Substitutions in a nanobody against an EthD domain-containing protein

The target was an EthD domain-containing protein from Hypocreales.

Target sequence: MSYVVTVLYPHREGATFDHKYYLDKHMPLVDRHWKPAGLQKWEIVDFDFSADGKAPQFSVAAVLTWKDEESSKAALAGPGGAEIVGDIVKFSSEQPIIIAGRLAATG

Starting nanobody, numbered sequentially along the chain: QVQLVESGGGSVQAGGSLRLSCAASGNTLNLYYMGWFRQGPGKEREGVASITRGDGITYYTDSVKGRFTISQDNAKNTIYLQMNSLKPEDTAMYFCAGLVMNIRDGIIIGISIYWGRGTQVTVSS

Here is the predicted structure of the unmutated complex.
Amino acid sequence: MSYVVTVLYPHREGATFDHKYYLDKHMPLVDRHWKPAGLQKWEIVDFDFSADGKAPQFSVAAVLTWKDEESSKAALAGPGGAEIVGDIVKFSSEQPIIIAGRLAATG
Amino acid sequence: QVQLVESGGGSVQAGGSLRLSCAASGNTLNLYYMGWFRQGPGKEREGVASITRGDGITYYTDSVKGRFTISQDNAKNTIYLQMNSLKPEDTAMYFCAGLVMNIRDGIIIGISIYWGRGTQVTVSS
Repeated sequence: MSYVVTVLYPHREGATFDHKYYLDKHMPLVDRHWKPAGLQKWEIVDFDFSADGKAPQFSVAAVLTWKDEESSKAALAGPGGAEIVGDIVKFSSEQPIIIAGRLAATG
Repeated sequence: QVQLVESGGGSVQAGGSLRLSCAASGNTLNLYYMGWFRQGPGKEREGVASITRGDGITYYTDSVKGRFTISQDNAKNTIYLQMNSLKPEDTAMYFCAGLVMNIRDGIIIGISIYWGRGTQVTVSS
């Protein structure tokens, strides 16, 4: 059963996110290490809506669909995990928030 | 904050053995895993081996499987890399890394990697 890991980058006063580096450098690094390890796809959301007209609470999310939960945990614990996690400081001033769960349905 | 201190590097002839140690200090309760990386002359840094703190799951890059063994002593916050049957291509600066997960109310609210300063391993023909 597919497992979805969602990585959310907070949008705070003074926070920065380098979109060009993220797509040109970081996501290819993710592909190189994690596609062979069971990552099936990734989707990047640039948040631009807030119901109260203010800046969104998060600027970017990565939605990572894994073959199963075990693959996602093994990949993070493998050598690629350190390289991918260590690369975050090159594009984000903020530590991400991470939530995860089973893919319950698709439409 | 986590500090990582490597030791055990040095020079050996091909076929020899070395044992690396990496001791972690500071706020070590949130360490998710520790591992070894290396960077040879003119090469990118590559992962060598890692071990998760809770369940002891190990990973090895293919070129060291059967020759290198990672282990841990959690009471000492220390990992080891036993390197046997060393080859000249194993020559590199070896770095310890520790991955920290900050958790609040069951949610990961931060994830960081900490690096040691490295220890040199030189394998001569």

All structures and effects on binding described here were computed by a prediction model and should be read as informed estimates, since none was measured.

Round 1 made Tyr33Glu+Ser112Asn in the starting nanobody. In CDR1, Tyr33 had rested against the target's Ala77 and Ala82 and hydrogen-bonded to the Ala82 backbone, while Ser112 in CDR3 had hydrogen-bonded to the target's Gln95. The pair was predicted to weaken binding greatly and was dropped. No reliable pose emerged. A charge beside small nonpolar residues may have been costly, although the two effects could not be separated.

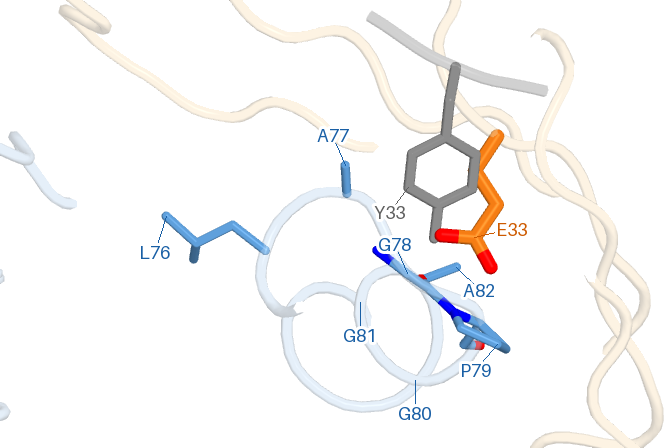
Tyr33Glu beside target residues Leu76 to Ala82, with the old side chain in gray, the new one in orange and the target in blue. Throughout, dashed lines are the polar contacts of just the one model drawn; a bond that most other predictions lack is treated as absent in the text.

Round 2 tried Tyr33Val alone, replacing the same ring that touched the target's Ala77 and Ala82. It scored far below the starting design, which remained the running best, and its placement was uncertain. Valine is shorter and has no hydroxyl, so this particular version of the interface may have relied on the tyrosine's reach or hydrogen bond.

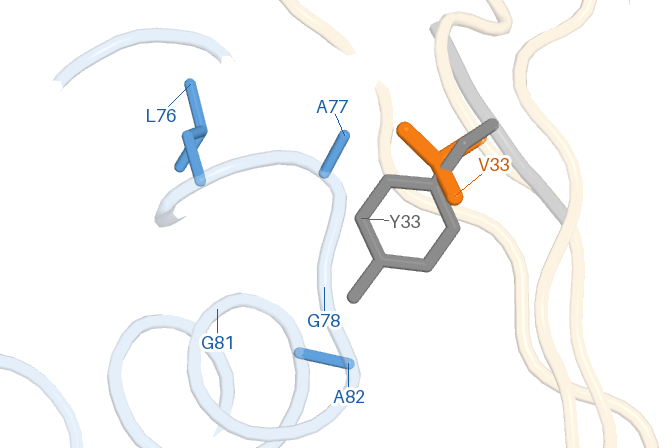
Tyr33Val with the target's Leu76, Ala77 and Ala82.

Round 3 combined Tyr59Trp+Gly110Glu. Tyr59 in CDR2 had lain against the target's loop residues Gly78 and Pro79, and Gly110 in CDR3 had only grazed the target's Gln95 and Pro96. Predicted affinity decreased sharply, and neither was kept. With no dependable pose, a bulkier ring and the loss of a flexible glycine were both plausible causes.

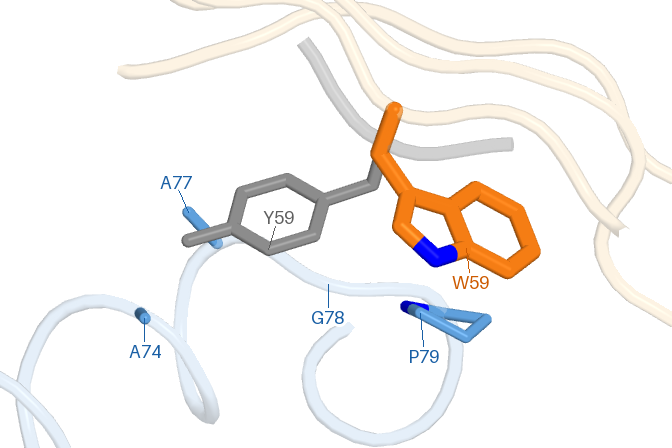
Tyr59Trp near the target's Ala74, Ala77, Gly78 and Pro79.

Round 4 introduced Leu99Ile+Ile109Leu, both in CDR3. Leu99 had contacted the target's helical Val85, whereas Ile109 had skimmed target residues Gln95 to Ile97. These substitutions were predicted to destabilize the complex severely and were discarded. The model could not place the variant with confidence. Both swaps preserved size and hydrophobicity, which suggested that side-chain branching mattered at one or both sites.

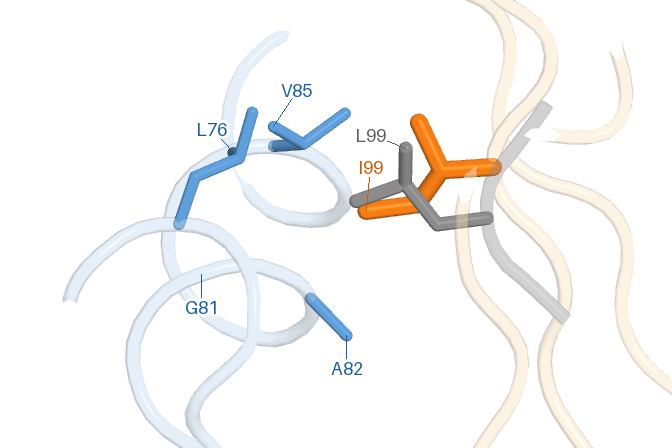
Leu99Ile with the target's Leu76, Ala82 and Val85.

Round 5 tested Ile107Met+Gly110Arg in CDR3. Ile107 had leaned on Ile99 in a target strand, and Gly110 had sat at the edge of the target's Gln95 and Pro96. The combination was expected to hurt badly, so the starting design stayed. No trustworthy pose was found. Replacing the glycine may have disturbed the loop, but the more flexible methionine could also have contributed.

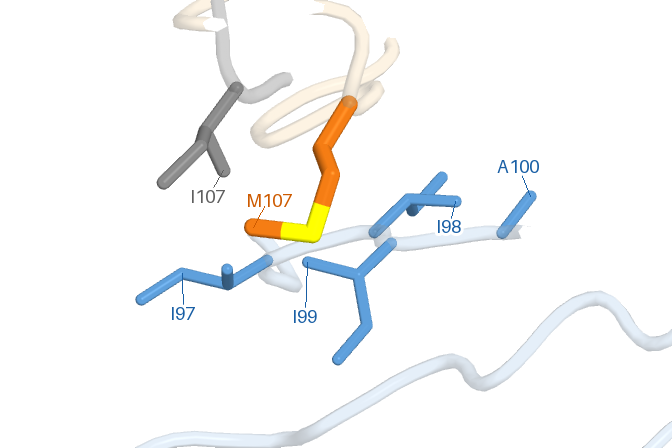
Ile107Met, overlaid on the earlier design's pose, beside the target's Ile97 to Ala100.

Round 6 made Ile113Ser in CDR3, where the isoleucine had packed against Ala82, Val85 and Gly86 of a target helix. Predicted affinity increased, and this became the running best. Serine still touched Ala82 and Val85 and added hydrogen bonds to the backbone of Ala82 and Gly86. In the binder's framework, Arg45 gained a salt bridge to the target's Glu83, and Trp115 settled against the target's Ala82 and Glu83. The binder's Tyr33 lost its packing on Ala82, and its Thr52 lost contact with the target's Ala77. The smaller side chain probably let the nanobody sit differently against the helix.

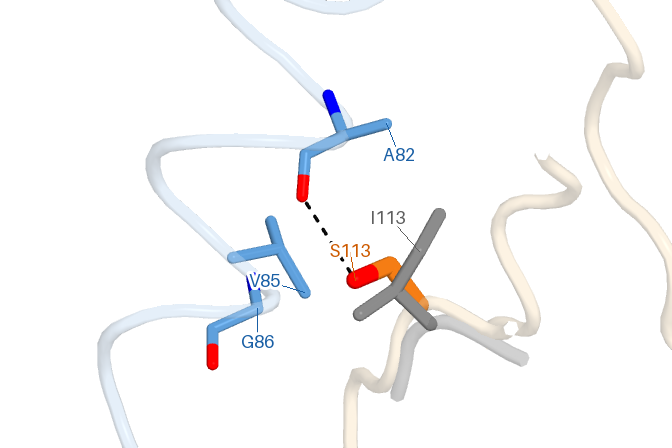
Ile113Ser with the target's Ala82, Val85 and Gly86.

Round 7 added Leu99Ile+Ile109Met+Ile111Ser to that design. Leu99 had touched the target's Leu76 and Val85, and Ile109 had brushed its Gln95 to Ile97. Ile111, also in CDR3, had nestled among the target's Leu76, Val85, Pro96 and Ile98. The variant scored far below the running best and was set aside without a credible pose. Serine at 111 would leave a hydrophobic patch poorly covered, a likely cost that was not tested alone.

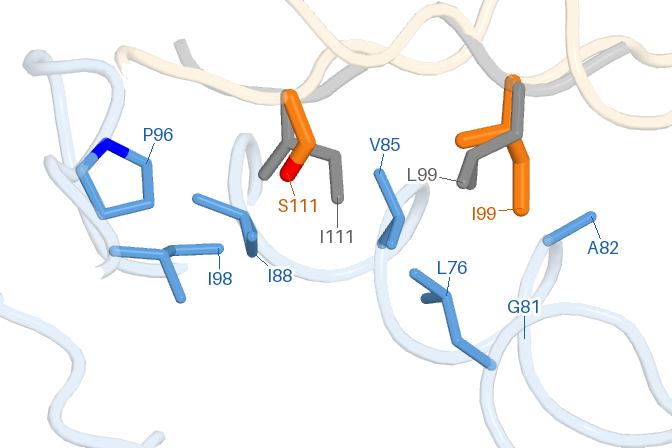
Ile111Ser and Leu99Ile among the target's Leu76, Val85, Pro96 and Ile98.

Round 8 changed CDR1 with Tyr32Trp+Tyr33Pro. Tyr32 had made only slight contact with the target's Leu76, while Tyr33 had packed on the target's Leu76 and Ala77 and hydrogen-bonded to the backbone of Leu76 and Ala82. A large weakening of binding was predicted, and the pair was rejected. The pose was unresolved. Proline may have distorted the binder's backbone, or tryptophan may have been too large.

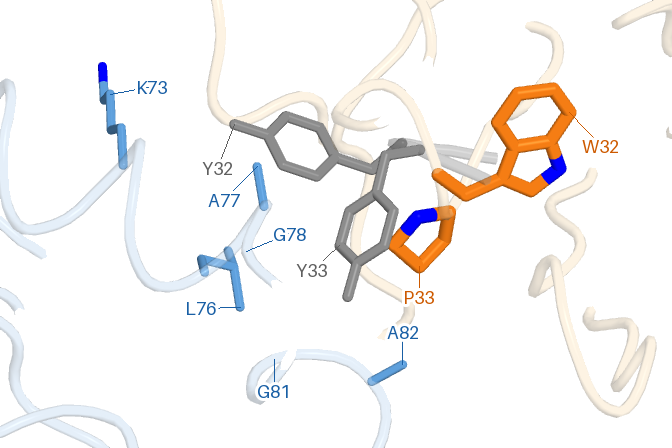
Tyr33Pro and Tyr32Trp near the target's Leu76, Ala77 and Ala82.

Round 9 brought together Ser50His+Gly110Asn+Ile111Ser. Ser50 in CDR2 had hydrogen-bonded to the backbone of the target's Ala77. Gly110 had bordered the target's Gln95 and Pro96, and Ile111 had covered its Leu76, Val85, Pro96 and Ile98. The set was predicted to destabilize the complex greatly and was not kept. No arrangement was convincing, and crowding at 50, a stiffer loop or lost hydrophobic packing could each have been responsible.

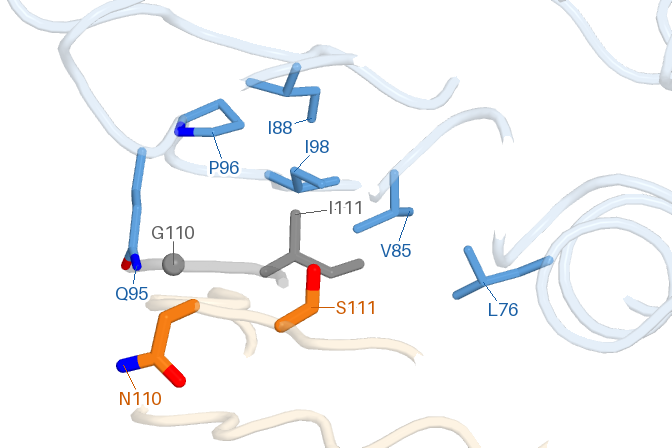
Ile111Ser and Gly110Asn with the target's Leu76, Val85, Gln95, Pro96 and Ile98.

Round 10 isolated Gly110Leu, at the glycine that scarcely met the target's Gln95 and Pro96. Predicted affinity fell steeply, leaving the running best unchanged and the variant without a reliable pose. Such light contacts did not explain the loss. Glycine may have allowed a backbone turn or close approach that larger residues could not, which would also fit the variants carrying glutamate, arginine and asparagine there.

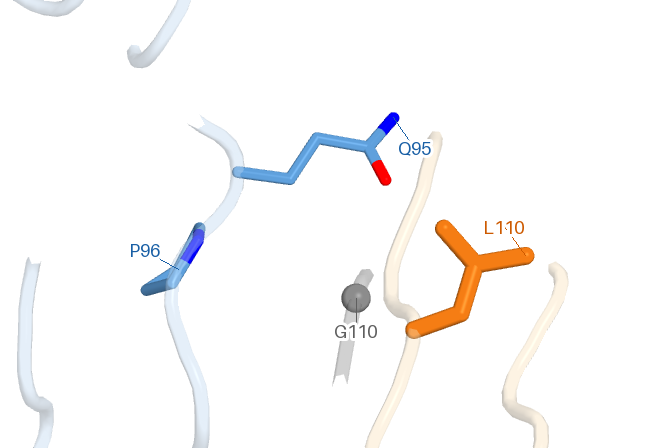
Gly110Leu beside the target's Gln95 and Pro96.

Round 11 made Ser112Phe+Ser113Ile, the latter restoring the original residue. Ser112 had hydrogen-bonded to the target's Gln95, and Ser113 had touched the target's Ala82 and Val85 and bonded to the backbone of Ala82 and Gly86. The pair was predicted to strengthen binding and became the running best. Phe112 now lay against Gln95, and Ile113 against Ala82 and Val85. The serine hydrogen bonds disappeared, as did the contacts of the binder's Arg45 and Trp115 with the target's Glu83. Because this design differed from the start only by Ser112Phe, the ring was the likely source of the gain, perhaps by covering more of the glutamine.

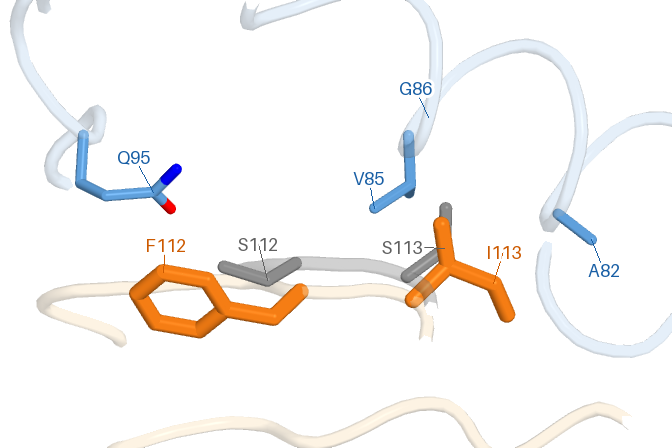
Ser113Ile and Ser112Phe with the target's Ala82, Val85, Gly86 and Gln95.

Round 12 tried Leu99Ile+Met101Ser+Ile108Phe in CDR3. Leu99 had contacted the target's Leu76 and Val85, and Met101 its Leu76. Ile108 had packed on the target's Ile98 and shared a backbone hydrogen bond with it. The substitutions were expected to hurt considerably and were abandoned. The pose was uncertain, but less coverage of Leu76 or a ring crowding the strand could have played a part.

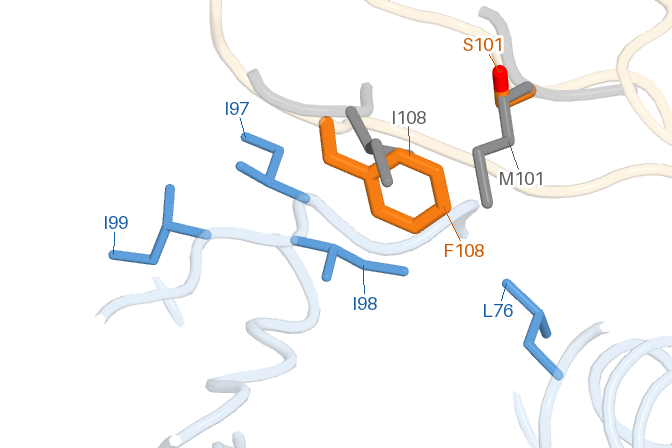
Ile108Phe and Met101Ser, overlaid on the earlier design's pose, near the target's Leu76 and Ile97 to Ile99.

Round 13 paired Tyr59Asp+Ile107Phe. Tyr59 had covered the target's Gly78 and Pro79, and Ile107 had touched its Ile99. The variant scored far below the running best and was dropped, with no dependable placement. Aspartate offered little nonpolar surface for that loop, though the larger residue at 107 may also have mattered.

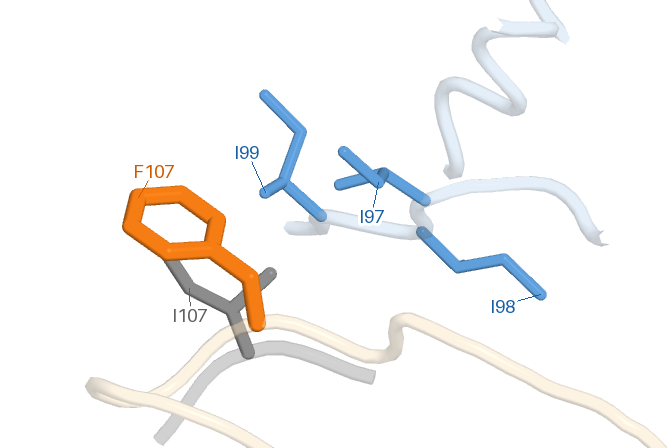
Ile107Phe, overlaid on the earlier design's pose, beside the target's Ile97 to Ile99.

Round 14 tested Ile113Arg alone, replacing the side chain that rested on the target's Ala82 and Val85. It was predicted to weaken binding severely and was not carried forward. The model found no convincing pose. Since both serine and isoleucine had been accommodated, arginine was probably too long or too costly to bury as a charge, even with the target's Glu83 nearby.

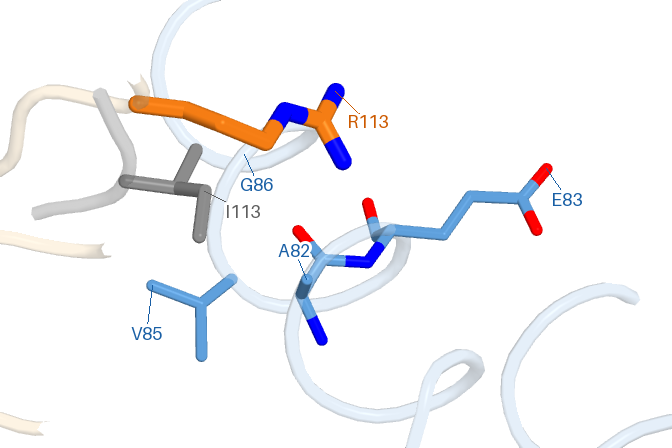
Ile113Arg with the target's Ala82, Glu83, Val85 and Gly86.

Round 15 combined Tyr33Val+Tyr59Phe+Phe112Tyr. Tyr33 had touched the target's Ala77 and hydrogen-bonded to the backbone of its Leu76 and Ala82. Tyr59 had lain on the target's Gly78 and Pro79, and Phe112 on its Gln95. Together the substitutions were predicted to stabilize the complex, and all were carried forward. Val33 kept the Ala77 contact without the hydrogen bonds, Phe59 shifted onto the target's Ala74, Ala77 and Gly78, and Tyr112 stayed on Gln95. Better nonpolar packing around Ala77 may have helped, but no single substitution could be credited. Tyr33Val had scored far below the start in round 2, so its effect apparently depended on the residues at 59, 112 or both.

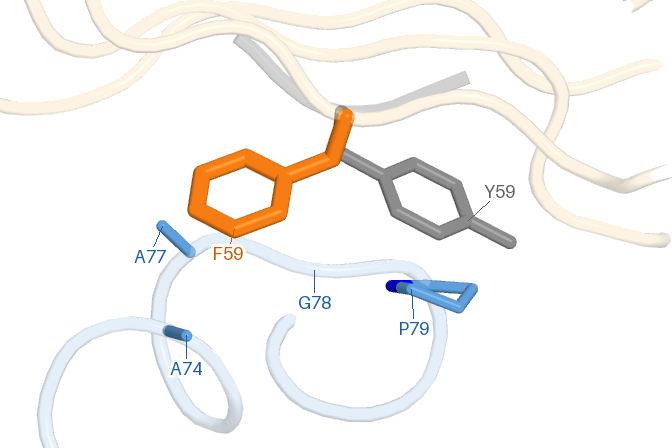
Tyr59Phe with the target's Ala74, Ala77, Gly78 and Pro79.

Round 16 made Phe59Leu, replacing the ring that spanned the target's Ala74, Ala77 and Gly78. Predicted affinity decreased, so phenylalanine stayed. Leucine reached only Ala77. Hydrophobicity alone seemed insufficient, and a flat ring probably covered these small residues better.

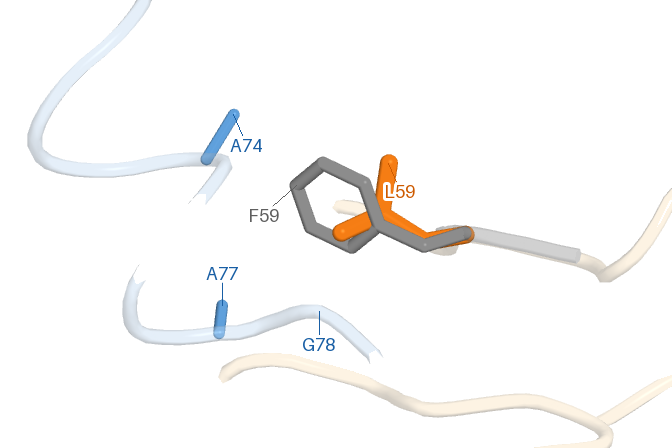
Phe59Leu beside the target's Ala74, Ala77 and Gly78.

Round 17 introduced Ile107Arg+Ile109Trp+Tyr112Asp. Ile107 had lightly touched the target's Ile97 to Ile99, Ile109 had grazed its Gln95 to Ile97, and Tyr112 had packed on its Gln95. The set was expected to hurt greatly and was discarded. No reliable pose remained. Charge beside a hydrophobic strand, extra bulk and loss of the ring at 112 were all possible reasons.

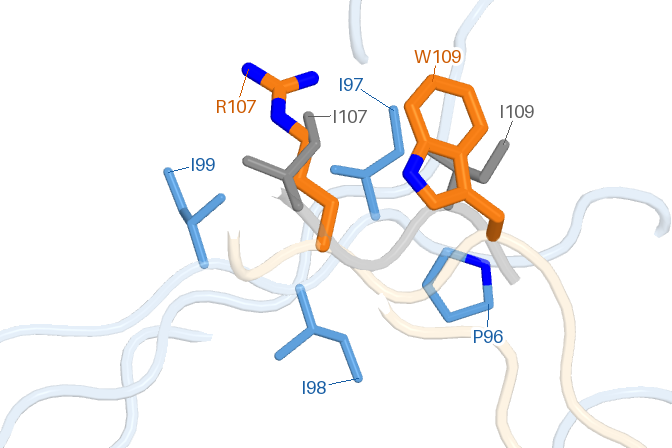
Ile107Arg and Ile109Trp along the target's Pro96 to Ile99.

Round 18 tried Leu99Phe+Tyr112His. Leu99 had sat against the target's Leu76 and Val85, and Tyr112 against its Gln95. The pair scored far below the running best and was rejected, with its placement in doubt. Phenylalanine may have overfilled the space at 99, or the smaller, more polar histidine may have packed less well.

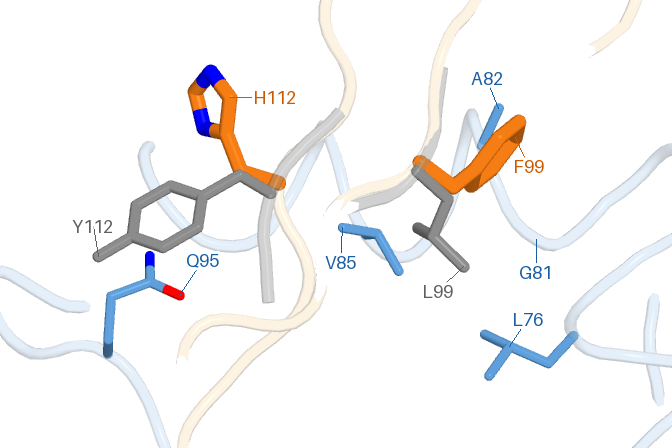
Leu99Phe and Tyr112His, overlaid on the earlier design's pose, with the target's Leu76, Val85 and Gln95.

The overall best was the design from round 15, which differed from the start by Tyr33Val+Tyr59Phe+Ser112Tyr. It was predicted to bind far more strongly than the start, and its interface was modelled with confidence.

Final sequence: QVQLVESGGGSVQAGGSLRLSCAASGNTLNLYVMGWFRQGPGKEREGVASITRGDGITFYTDSVKGRFTISQDNAKNTIYLQMNSLKPEDTAMYFCAGLVMNIRDGIIIGIYIYWGRGTQVTVSS

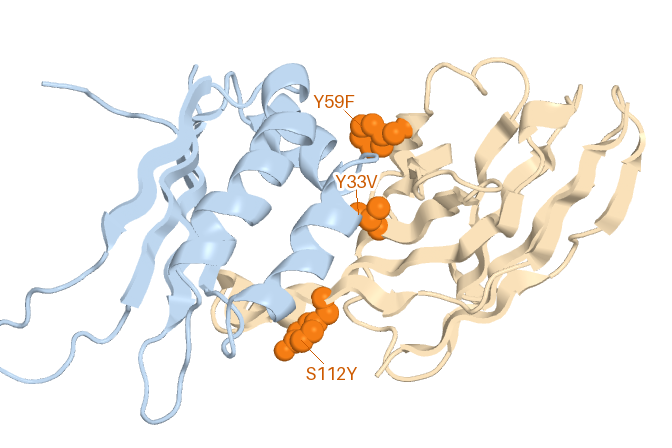
The final complex, with the target in pale blue, the binder in pale orange and side chains that differ from the start as orange spheres.

The predictions favored a binder that covered the target's helical residues from Ala74 to Val85 and the strand around Ile98 with closely fitting, mostly nonpolar side chains. In the binder, Leu99 and Ile111 covered the target's Leu76 and Val85, with Ile111 also reaching Pro96 and Ile98. Binder Ile108 paired its backbone with target Ile98, binder Ser50 hydrogen-bonded to the backbone of target Ala77, and framework residues Phe37 and Trp115 rested on target Ala82. These were best retained, although the evidence for them came from contacts or combined substitutions.

The predictions also favored phenylalanine over leucine at binder position 59, phenylalanine or tyrosine at 112 against the target's Gln95, glycine at 110, and an uncharged residue of modest size at 113. Valine at 33 was favored only in the company of Phe59 and Tyr112. They argued against new charges at the interface, extra bulk in CDR3 outside position 112, and replacing the leucine at 99, since every variant with such a change scored far below the running best.